# Design review: a minibinder against bacterial tRNA-specific adenosine deaminase

The target was a bacterial tRNA-specific adenosine deaminase, an enzyme that converts adenosine to inosine in tRNA. The site combined a helix and a neighbouring strand, both offering hydrophobic side chains, with a more polar helical surface alongside.

Target sequence: MADEPTAADLGYMRLALELAAEAGDRGDVPVGAVVVRDGRILGVGFNTREQDHDPTGHAEVVAMREACRQAQRWRLDGASLYVTLEPCPMCAGTVVNTRIARLVYGAHDPKAGAVRSLYQLCEDPRLNHRVEVIGGVLGVECAALLKGFFRAARARARRARAAGIEEPRWRRGDET

Starting binder, 64 residues: MSVIEVPNAVVIRFGNRWIIISKDDDGEVVINYRDIEEFAETASPEERGEALAEILKAVERLRR

This is the structural model for those sequences.
């Protein structure tokens, strides 16, 4: 009875990874997401939180909002969501609210994941909707992209300090 | 504008919108009409020309 990813699932996760790389190139945490129903892509998204100064600009929310606009309704009954990082509580709640039938995610997020790590929101029988969940799909690749992004970000910060380039003002606790 | 290509889909980003061209399981090329209509109503002539060129390339590639 264990659910395994299909060839189509792997293809959609690879698309989500490409979207994740785009977020990284734009300076956001590299997370990408794809919403599919009946073999058709209804919406895609990547993290826009930093770019748009939007605390809800997670890949999953972006993708689900675009899919709802395409479907002309707020429900995504029968749809599958593919995302490169385990959804946080906000996104997991949105998955339940939109009635997503199936969630496929890549890397686990032990610090903020609300699907299998901190919480099991998408499978909680007390809620009015349960979601079929498959985690770890292309998980190694998804995790590597995140690690590479943060490593590069740290290296840039070290080079900026060595060159005397100003840190963002909100990070200057020494203005005392 | 950015273009992402995978075996069965091409995704084109214009500003905050997505134009999604995909090949379904029956082999048919599908374009999300709502995104196209909204884009056509608000895009400049230059943006429309760039988008049309990319859409035509994507449809041709996916039909092969």
């Amino acid at each position: 009875m264990a659910d395994e990813p299909t060839a189509a699932d792997l293809g959609y996760m690879r698309l989500a990874l490409e979207l994740a790389a785009e977020a990284g190139d734009r300076g956001d945490v590299p997370v990408g997401a794809v919403v599919v129903r009946d073999g058709r892509i209804l919406g895609v998204g990547f993290n826009t939180r930093e770019q748009d100064h939007d605390p809800t600009g997670h890949a999953e929310v972006v993708a689900m909002r675009e899919a709802c606009r395409q479907a002309q309704r707020w429900r995504l009954d029968g749809a599958s969501l593919y995302v490169t990082l385990e959804p946080c509580p906000m996104c997991a709640g949105t998955v339940v609210n939109t009635r997503i039938a199936r969630l496929v995610y890549g890397a686990h997020d032990p610090k903020a994941g609300a699907v299998r790590s901190l919480y099991q929101l998408c499978e909680d029988p007390r809620l009015n909707h349960r979601v079929e969940v498959i985690g770890g799909v292309l998980g190694v690749e998804c995790a590597a992209l995140l690690k590479g992004f943060f490593r590069a970000a740290r290296a840039r910060a070290r080079r900026a300090r060595a060159a005397g380039i100003e840190e963002p003002r909100w990070r200057r606790g020494d203005e005392t | 504008m950015s273009v992402i290509e995978v075996p069965n889909a091409v995704v084109i980003r214009f500003g905050n919108r997505w134009i999604i061209i995909s090949k379904d399981d029956d082999g048919e090329v599908v374009i999300n009409y709502r995104d196209i209509e909204e884009f056509a109503e608000t895009a400049s002539p230059e943006e429309r020309g760039e988008a049309l060129a990319e859409i035509l390339k994507a449809v041709e590639r996916l039909r092969r």

All structures and rankings here were predictions, with no binding measurements behind them.

In the starting model, the binder's Ile4, Val6 and Val11 covered the target helix around Leu15 and Leu19. Binder Arg13, Trp18 and Ile20 lay against the target strand from Ile41 to Phe46, while binder Asn32, Arg34 and Asp35 faced the target's Glu66, Arg69 and Gln70. Each variant was made from and compared with the parent, meaning the best design up to that point. All replacements were in the binder.

## The first helix and the adjoining strands

The variant carrying D35I and E38I ranked lower than the parent. In the binder's first helix, Asp35 had formed a salt bridge with target Arg69 while lying near the like-charged Glu66, and binder Glu38 had no steady contact. The variant could not be placed reliably. Losing the bridge may have outweighed any relief from repulsion, but the replacements were not tested separately.

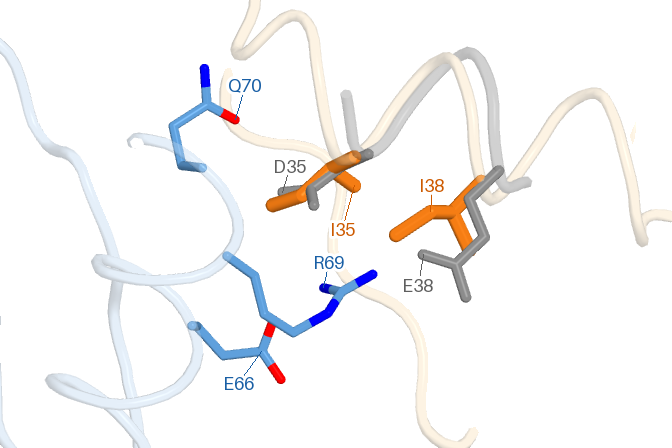
D35I and E38I laid onto the parent's pose near target Glu66, Arg69 and Gln70, with old side chains in gray, new ones in orange and target residues in blue. These views use one predicted model apiece and draw its polar contacts as dashes; some don't hold up in repeat predictions, and the text doesn't count them.

V30I also ranked lower. Val30, on the binder's fourth strand, had rested against target Arg40. Isoleucine adds only a methylene group, and with no dependable model of the new complex, the contacts did not explain the drop.

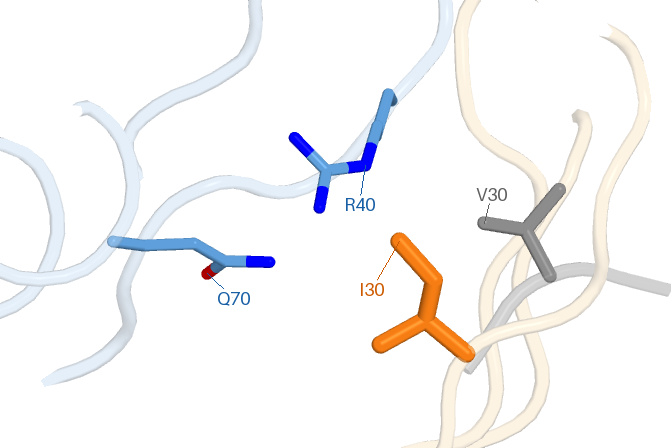
V30I beside target Arg40 and Gln70.

Combining S2H with I20F left the ranking about level. Ser2, on the binder's first strand, had only grazed target Glu22 and Arg26, whereas Ile20, on its third strand, had packed against target Ile41, Gly43 and Val44. Phenylalanine preserved the hydrophobic character, but an uncertain pose left open whether the ring fitted the same surface. Neither replacement was kept.

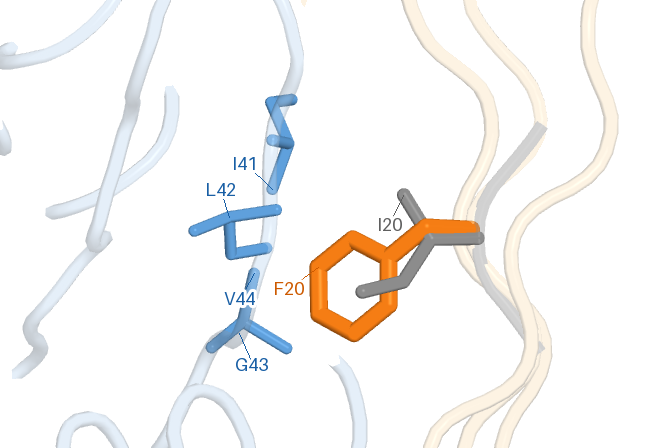
I20F laid onto the parent's pose, along target Ile41, Leu42, Gly43 and Val44.

N16K with V30M ranked about the same as the parent and was set aside. The binder's loop residue Asn16 had no stable partner, and the prediction was too unsure to show whether methionine inherited valine's contact with target Arg40. Since the larger methionine was tolerated in this pair, size alone seemed a poor explanation for the V30I result.

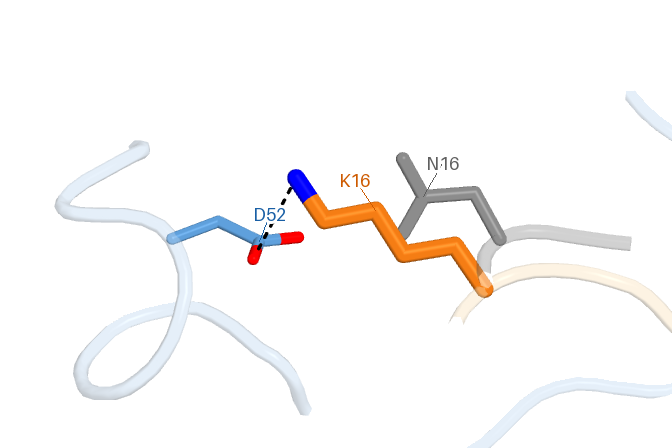
N16K with target Asp52.

R17Q lowered the ranking. Arg17, on the binder's third strand, had made no persistent contact with the target, and the variant had no well-defined placement. An effect on the binder's own fold or charge was possible, but the interface offered no explanation.

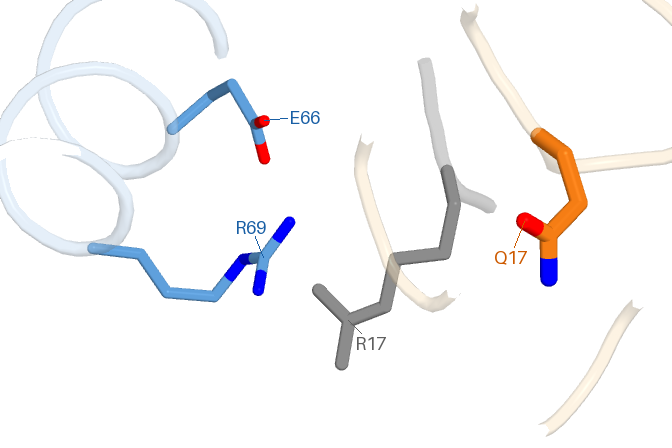
R17Q with target Glu66 and Arg69.

With N32A and R34V together, the design ranked lower. Binder Asn32 had hydrogen-bonded to the backbone of target Ile41 and leaned on Gln70. Binder Arg34 had packed against target Arg69 and bonded to its backbone, despite their like charges. The new contacts could not be established. Alanine and valine side chains cannot form hydrogen bonds, so either replacement might have been costly.

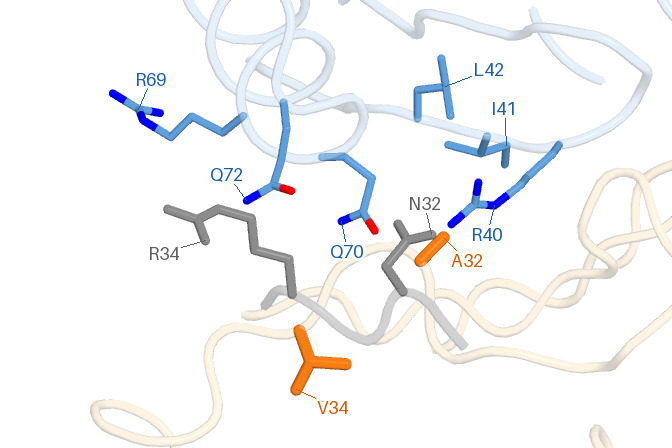
N32A and R34V among target Arg40, Ile41, Arg69 and Gln70.

N16P and E38L made no real difference to the rank and were not carried forward. Neither binder position held a steady target contact before or after. A stiffer loop and a more hydrophobic helix residue were apparently tolerated without adding anything at the interface.

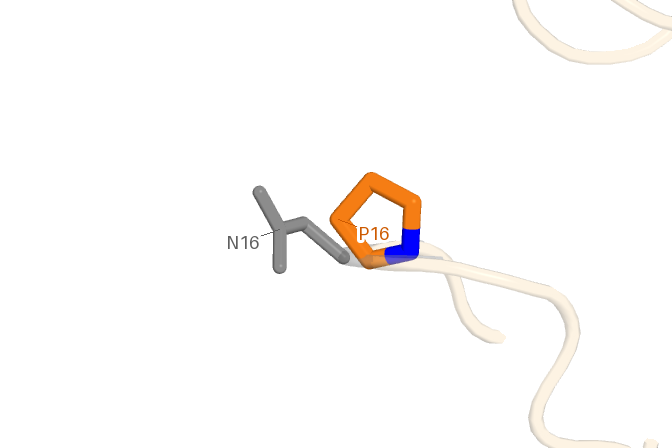
N16P in a binder loop, with no target residue near enough to be drawn.

The pairing of N16A and N32D ranked lower, and its binding pose was unresolved. Of these binder residues, only Asn32 had engaged the target, at Ile41 and Gln70. Aspartate has nearly the shape of asparagine but trades a hydrogen-bond donor for a negative charge, which may have suited the target backbone poorly. A contribution from N16A could not be excluded.

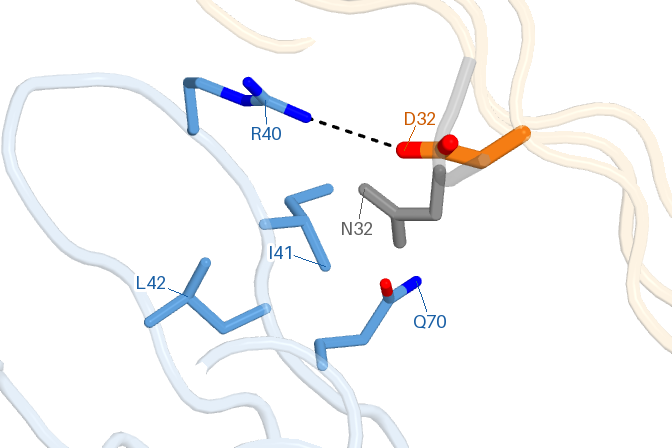
N32D near target Arg40, Ile41, Leu42 and Gln70.

## The sheet's hydrophobic face and its borders

V6I together with R13M ranked far higher and became the parent. On the binder's first strand, Val6 had touched target Leu15, and the larger Ile6 reached Tyr12 as well. On its second strand, Arg13 had packed against target Phe46, and Met13 kept that contact while adding Leu19 and Glu22. A flexible, uncharged side chain plausibly suited this largely hydrophobic patch better than arginine, although the gain could not be assigned to either replacement.

Contacts also shifted elsewhere. Binder Ala9 now packed against target Ile41, binder Ser22 hydrogen-bonded to that residue's backbone, and binder Asp25 made a backbone-to-backbone bond with target Asp38. Binder Trp18 lost its contact with target Leu19.

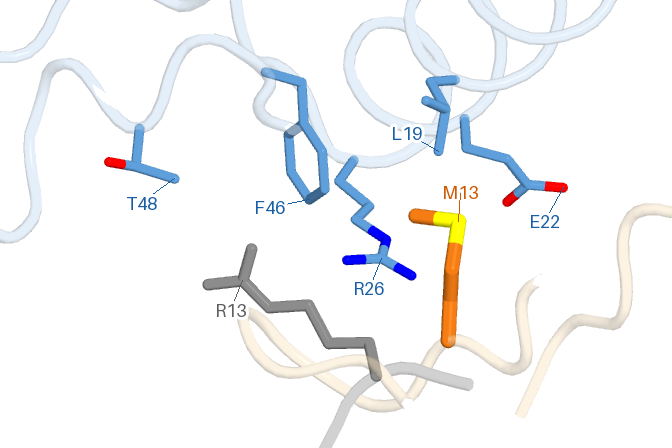
R13M among target Leu19, Glu22, Arg26 and Phe46.

Against this parent, I6L ranked far lower. Binder Ile6 had fitted against target Tyr12 and Leu15, whereas the leucine variant yielded no trustworthy pose. The two side chains match in size but branch at different carbons, so shape, or isoleucine's greater preference for strands, probably mattered more than hydrophobicity alone.

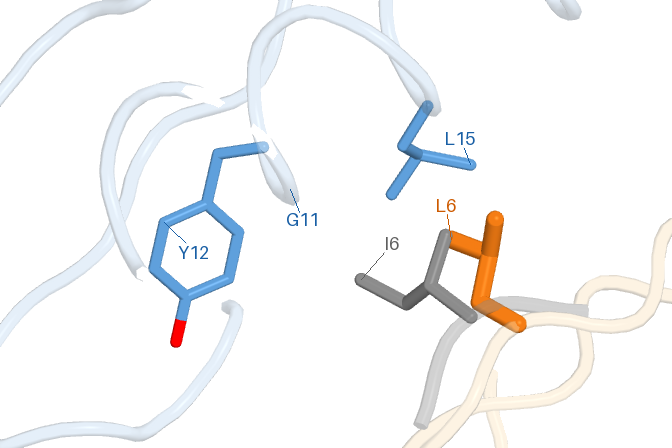
I6L beside target Gly11, Tyr12 and Leu15.

F14L plus N32Y also fell far lower in the ranking. Phe14, on the binder's second strand, had no regular target contact, and binder Asn32 in this parent rested on target Gln70. The variant's placement was uncertain. Tyrosine may have been too bulky for the loop, or removing phenylalanine may have disturbed the binder's own packing.

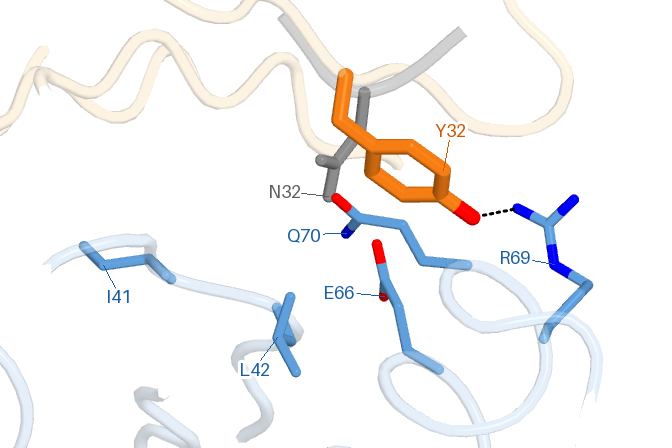
N32Y with target Ile41, Leu42, Glu66, Arg69 and Gln70.

The variant with I4N and R34D ranked far lower. Binder Ile4 had covered target Leu15, Glu18 and Leu19, and binder Arg34 had lain against target Arg69. Aspartate might have been expected to complement that arginine, but no reliable pose supported such a pairing. Placing polar asparagine over the leucines was a likely cost, though it could not be separated from the loss of Arg34.

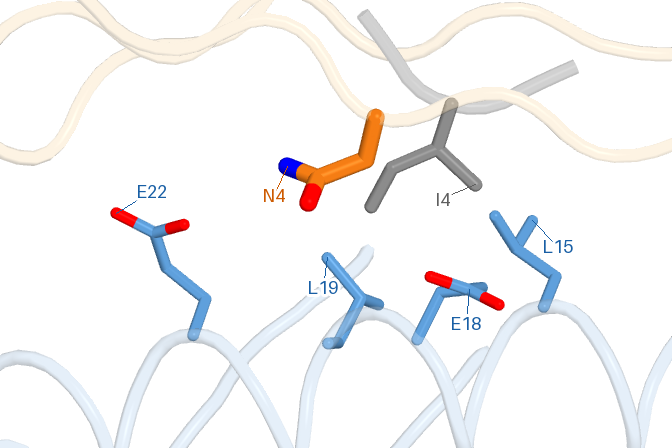
I4N facing target Leu15, Glu18, Leu19 and Glu22.

## The binder's amino-terminal end

S2R ranked higher and was carried forward. Binder Ser2 had only brushed target Glu22, while Arg2 formed salt bridges with both Glu18 and Glu22. These glutamates lay about a helical turn apart, within reach of one long, positively charged side chain. The pairing appeared to outweigh the contacts that binder Ile4 and Met13 lost with target Leu19.

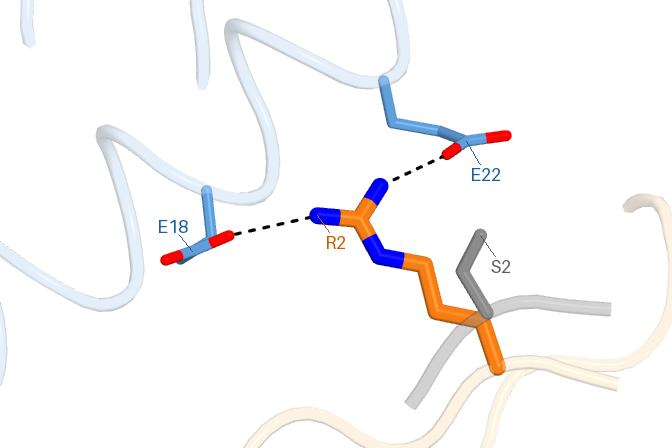
S2R beside target Glu18 and Glu22.

Reversing that charge with R2E sent the design far lower. The variant could not be positioned with confidence, but glutamate could not have reproduced the arginine's bridges to target Glu18 and Glu22, and probably repelled both.

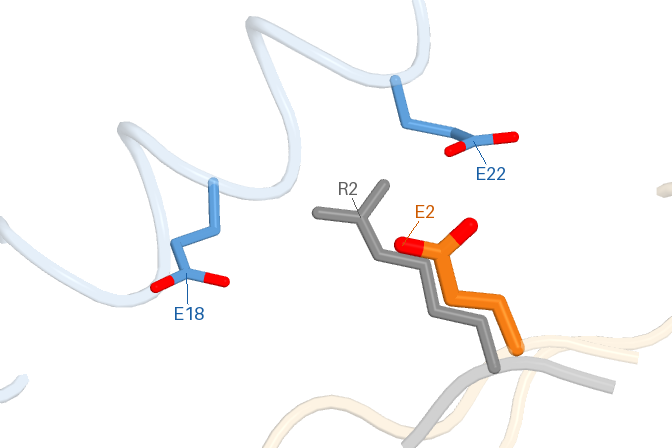
R2E beside target Glu18 and Glu22.

R2M combined with A9Q ranked far lower too, with no settled pose. Methionine retained much of arginine's length without the charge that had paired with the target glutamates. On the binder's second strand, glutamine added bulk and polarity where Ala9 had sat against target Ile41. Either change could have accounted for the drop.

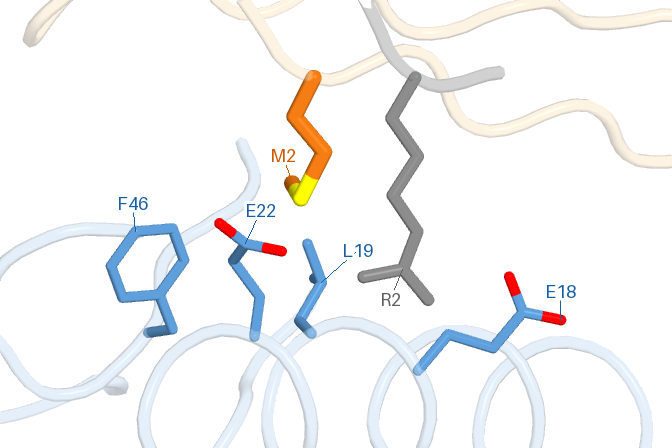
R2M near target Glu18, Leu19, Glu22 and Phe46.

## The third strand and the start of the first helix

S22W and K23M produced a variant that ranked far lower. Binder Ser22 had packed against target Arg40 and hydrogen-bonded to the Ile41 backbone, while binder Lys23 had scarcely reached target Gly39. No clear arrangement emerged for the variant. Tryptophan would have removed the serine hydroxyl and may have crowded this close approach, but its effect was not isolated.

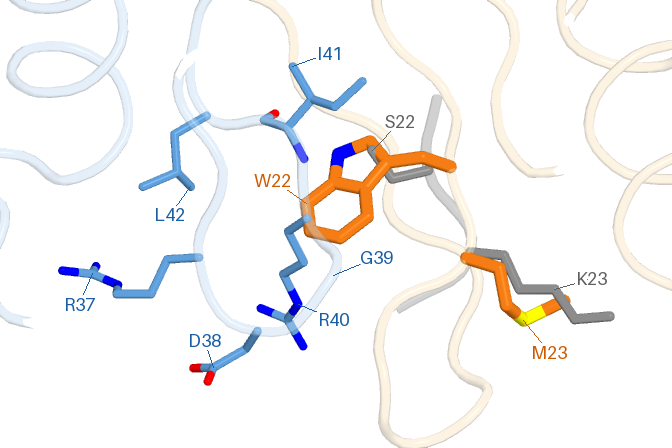
S22W and K23M laid onto the parent's pose, beside the target stretch from Arg37 to Leu42.

N16Q with W18Q ranked far below the parent. By this stage, binder Asn16 was hydrogen-bonding to target Arg26 and Gln51, and binder Trp18 lay against target Val44 and Glu66. The glutamines' contacts could not be read from the doubtful model. Lengthening the loop side chain may have upset its bonds, and shrinking the tryptophan may have sacrificed packing.

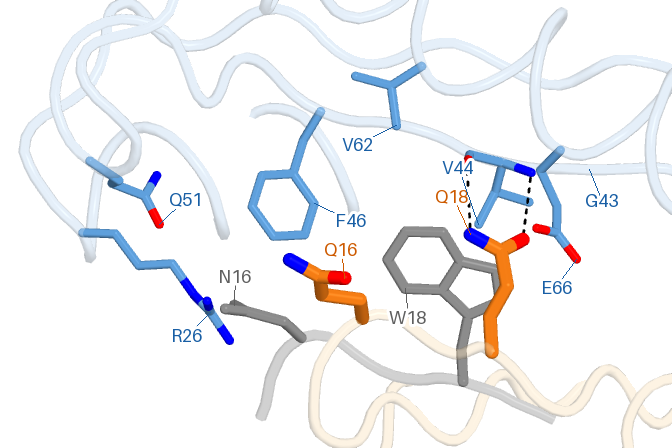
W18Q and N16Q with target Arg26, Val44, Phe46, Gln51 and Glu66.

On its own, R34P ranked far lower. Binder Arg34 had packed against target Arg69, whereas proline made only glancing contact with target Glu66 and Gln70. Binder Met13 regained target Leu19, but binder Ser22 stopped packing against target Arg40. Proline's short reach and constrained backbone may have altered how this end of the helix met the target.

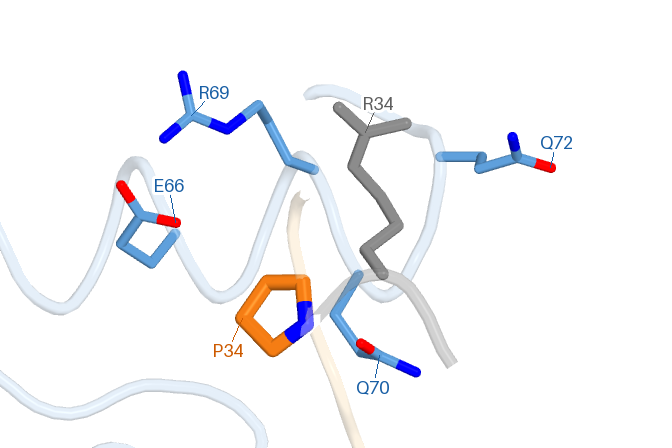
R34P near target Glu66, Arg69, Gln70 and Gln72.

W18K with Y33E ranked higher, and both replacements were kept. Binder Lys18 preserved the tryptophan's packing against target Val44 and Glu66 and added a salt bridge to Glu66. In the binder's first helix, Tyr33 had hardly met target Gln70, whereas Glu33 hydrogen-bonded to it and formed a salt bridge with target Arg40.

Binder Asn32 also gained a hydrogen bond to target Arg40. In exchange, binder Asn16 lost its bond to target Gln51, and binder Asp24 and Arg34 no longer packed against target Arg40 and Arg69, respectively. Both new side chains met an opposite charge, a plausible source of the gain, though their separate shares were unknown.

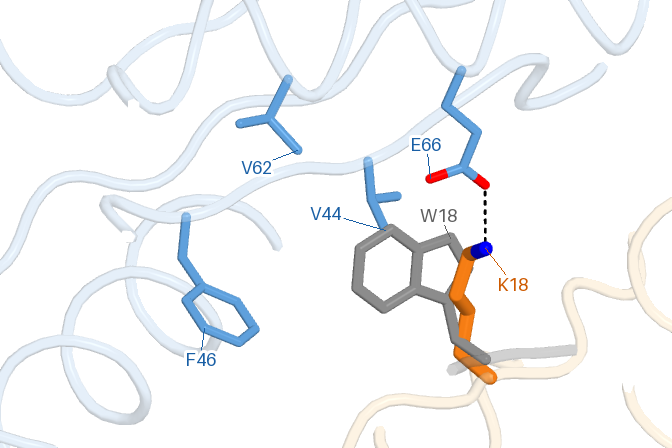
W18K among target Val44, Phe46, Val62 and Glu66.

## The interface as a whole

This last variant was the best overall, carrying S2R, V6I, R13M, W18K and Y33E. It ranked far higher than the starting design, and its interface was predicted with confidence.

Final binder sequence: MRVIEIPNAVVIMFGNRKIIISKDDDGEVVINERDIEEFAETASPEERGEALAEILKAVERLRR

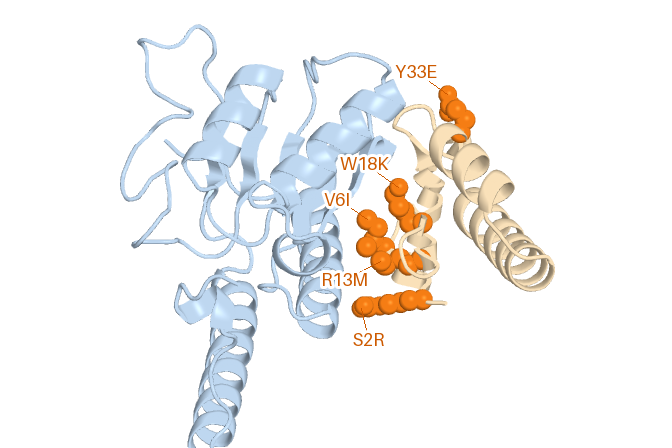
The final complex, with the target in pale blue, the binder in pale orange and side chains that differ from the start as orange spheres.

The predictions favored a hydrophobic sheet face at the centre of the interface. Binder Ile4, Ile6 and Val11 gathered around target Leu15, binder Met13 met target Phe46, and binder Ala9 and Ile20 covered the target strand at Ile41, with the isoleucine extending to Val44. Shape appeared to count at position 6, where leucine was no substitute for isoleucine.

Around that centre, they favored complementary charges: arginine at binder position 2 for target Glu18 and Glu22, and, as a jointly tested pair, lysine at 18 for target Glu66 and glutamate at 33 for target Arg40. The binder's small polar Ser22 and Asn32 bonded to the backbone of target Ile41, and every variant that replaced either ranked lower, although each also carried another change.

The clearest things to avoid in the binder were glutamate at 2, leucine at 6 and proline at 34, followed by the unexplained R17Q and V30I. Paired replacements argued more tentatively against a polar residue at 4 and added bulk at 9, 22 or 32. Overall, the predictions favored close-fitting hydrophobic side chains in the middle, compact hydrogen-bonding ones along the target strand, and opposite charges at the rim.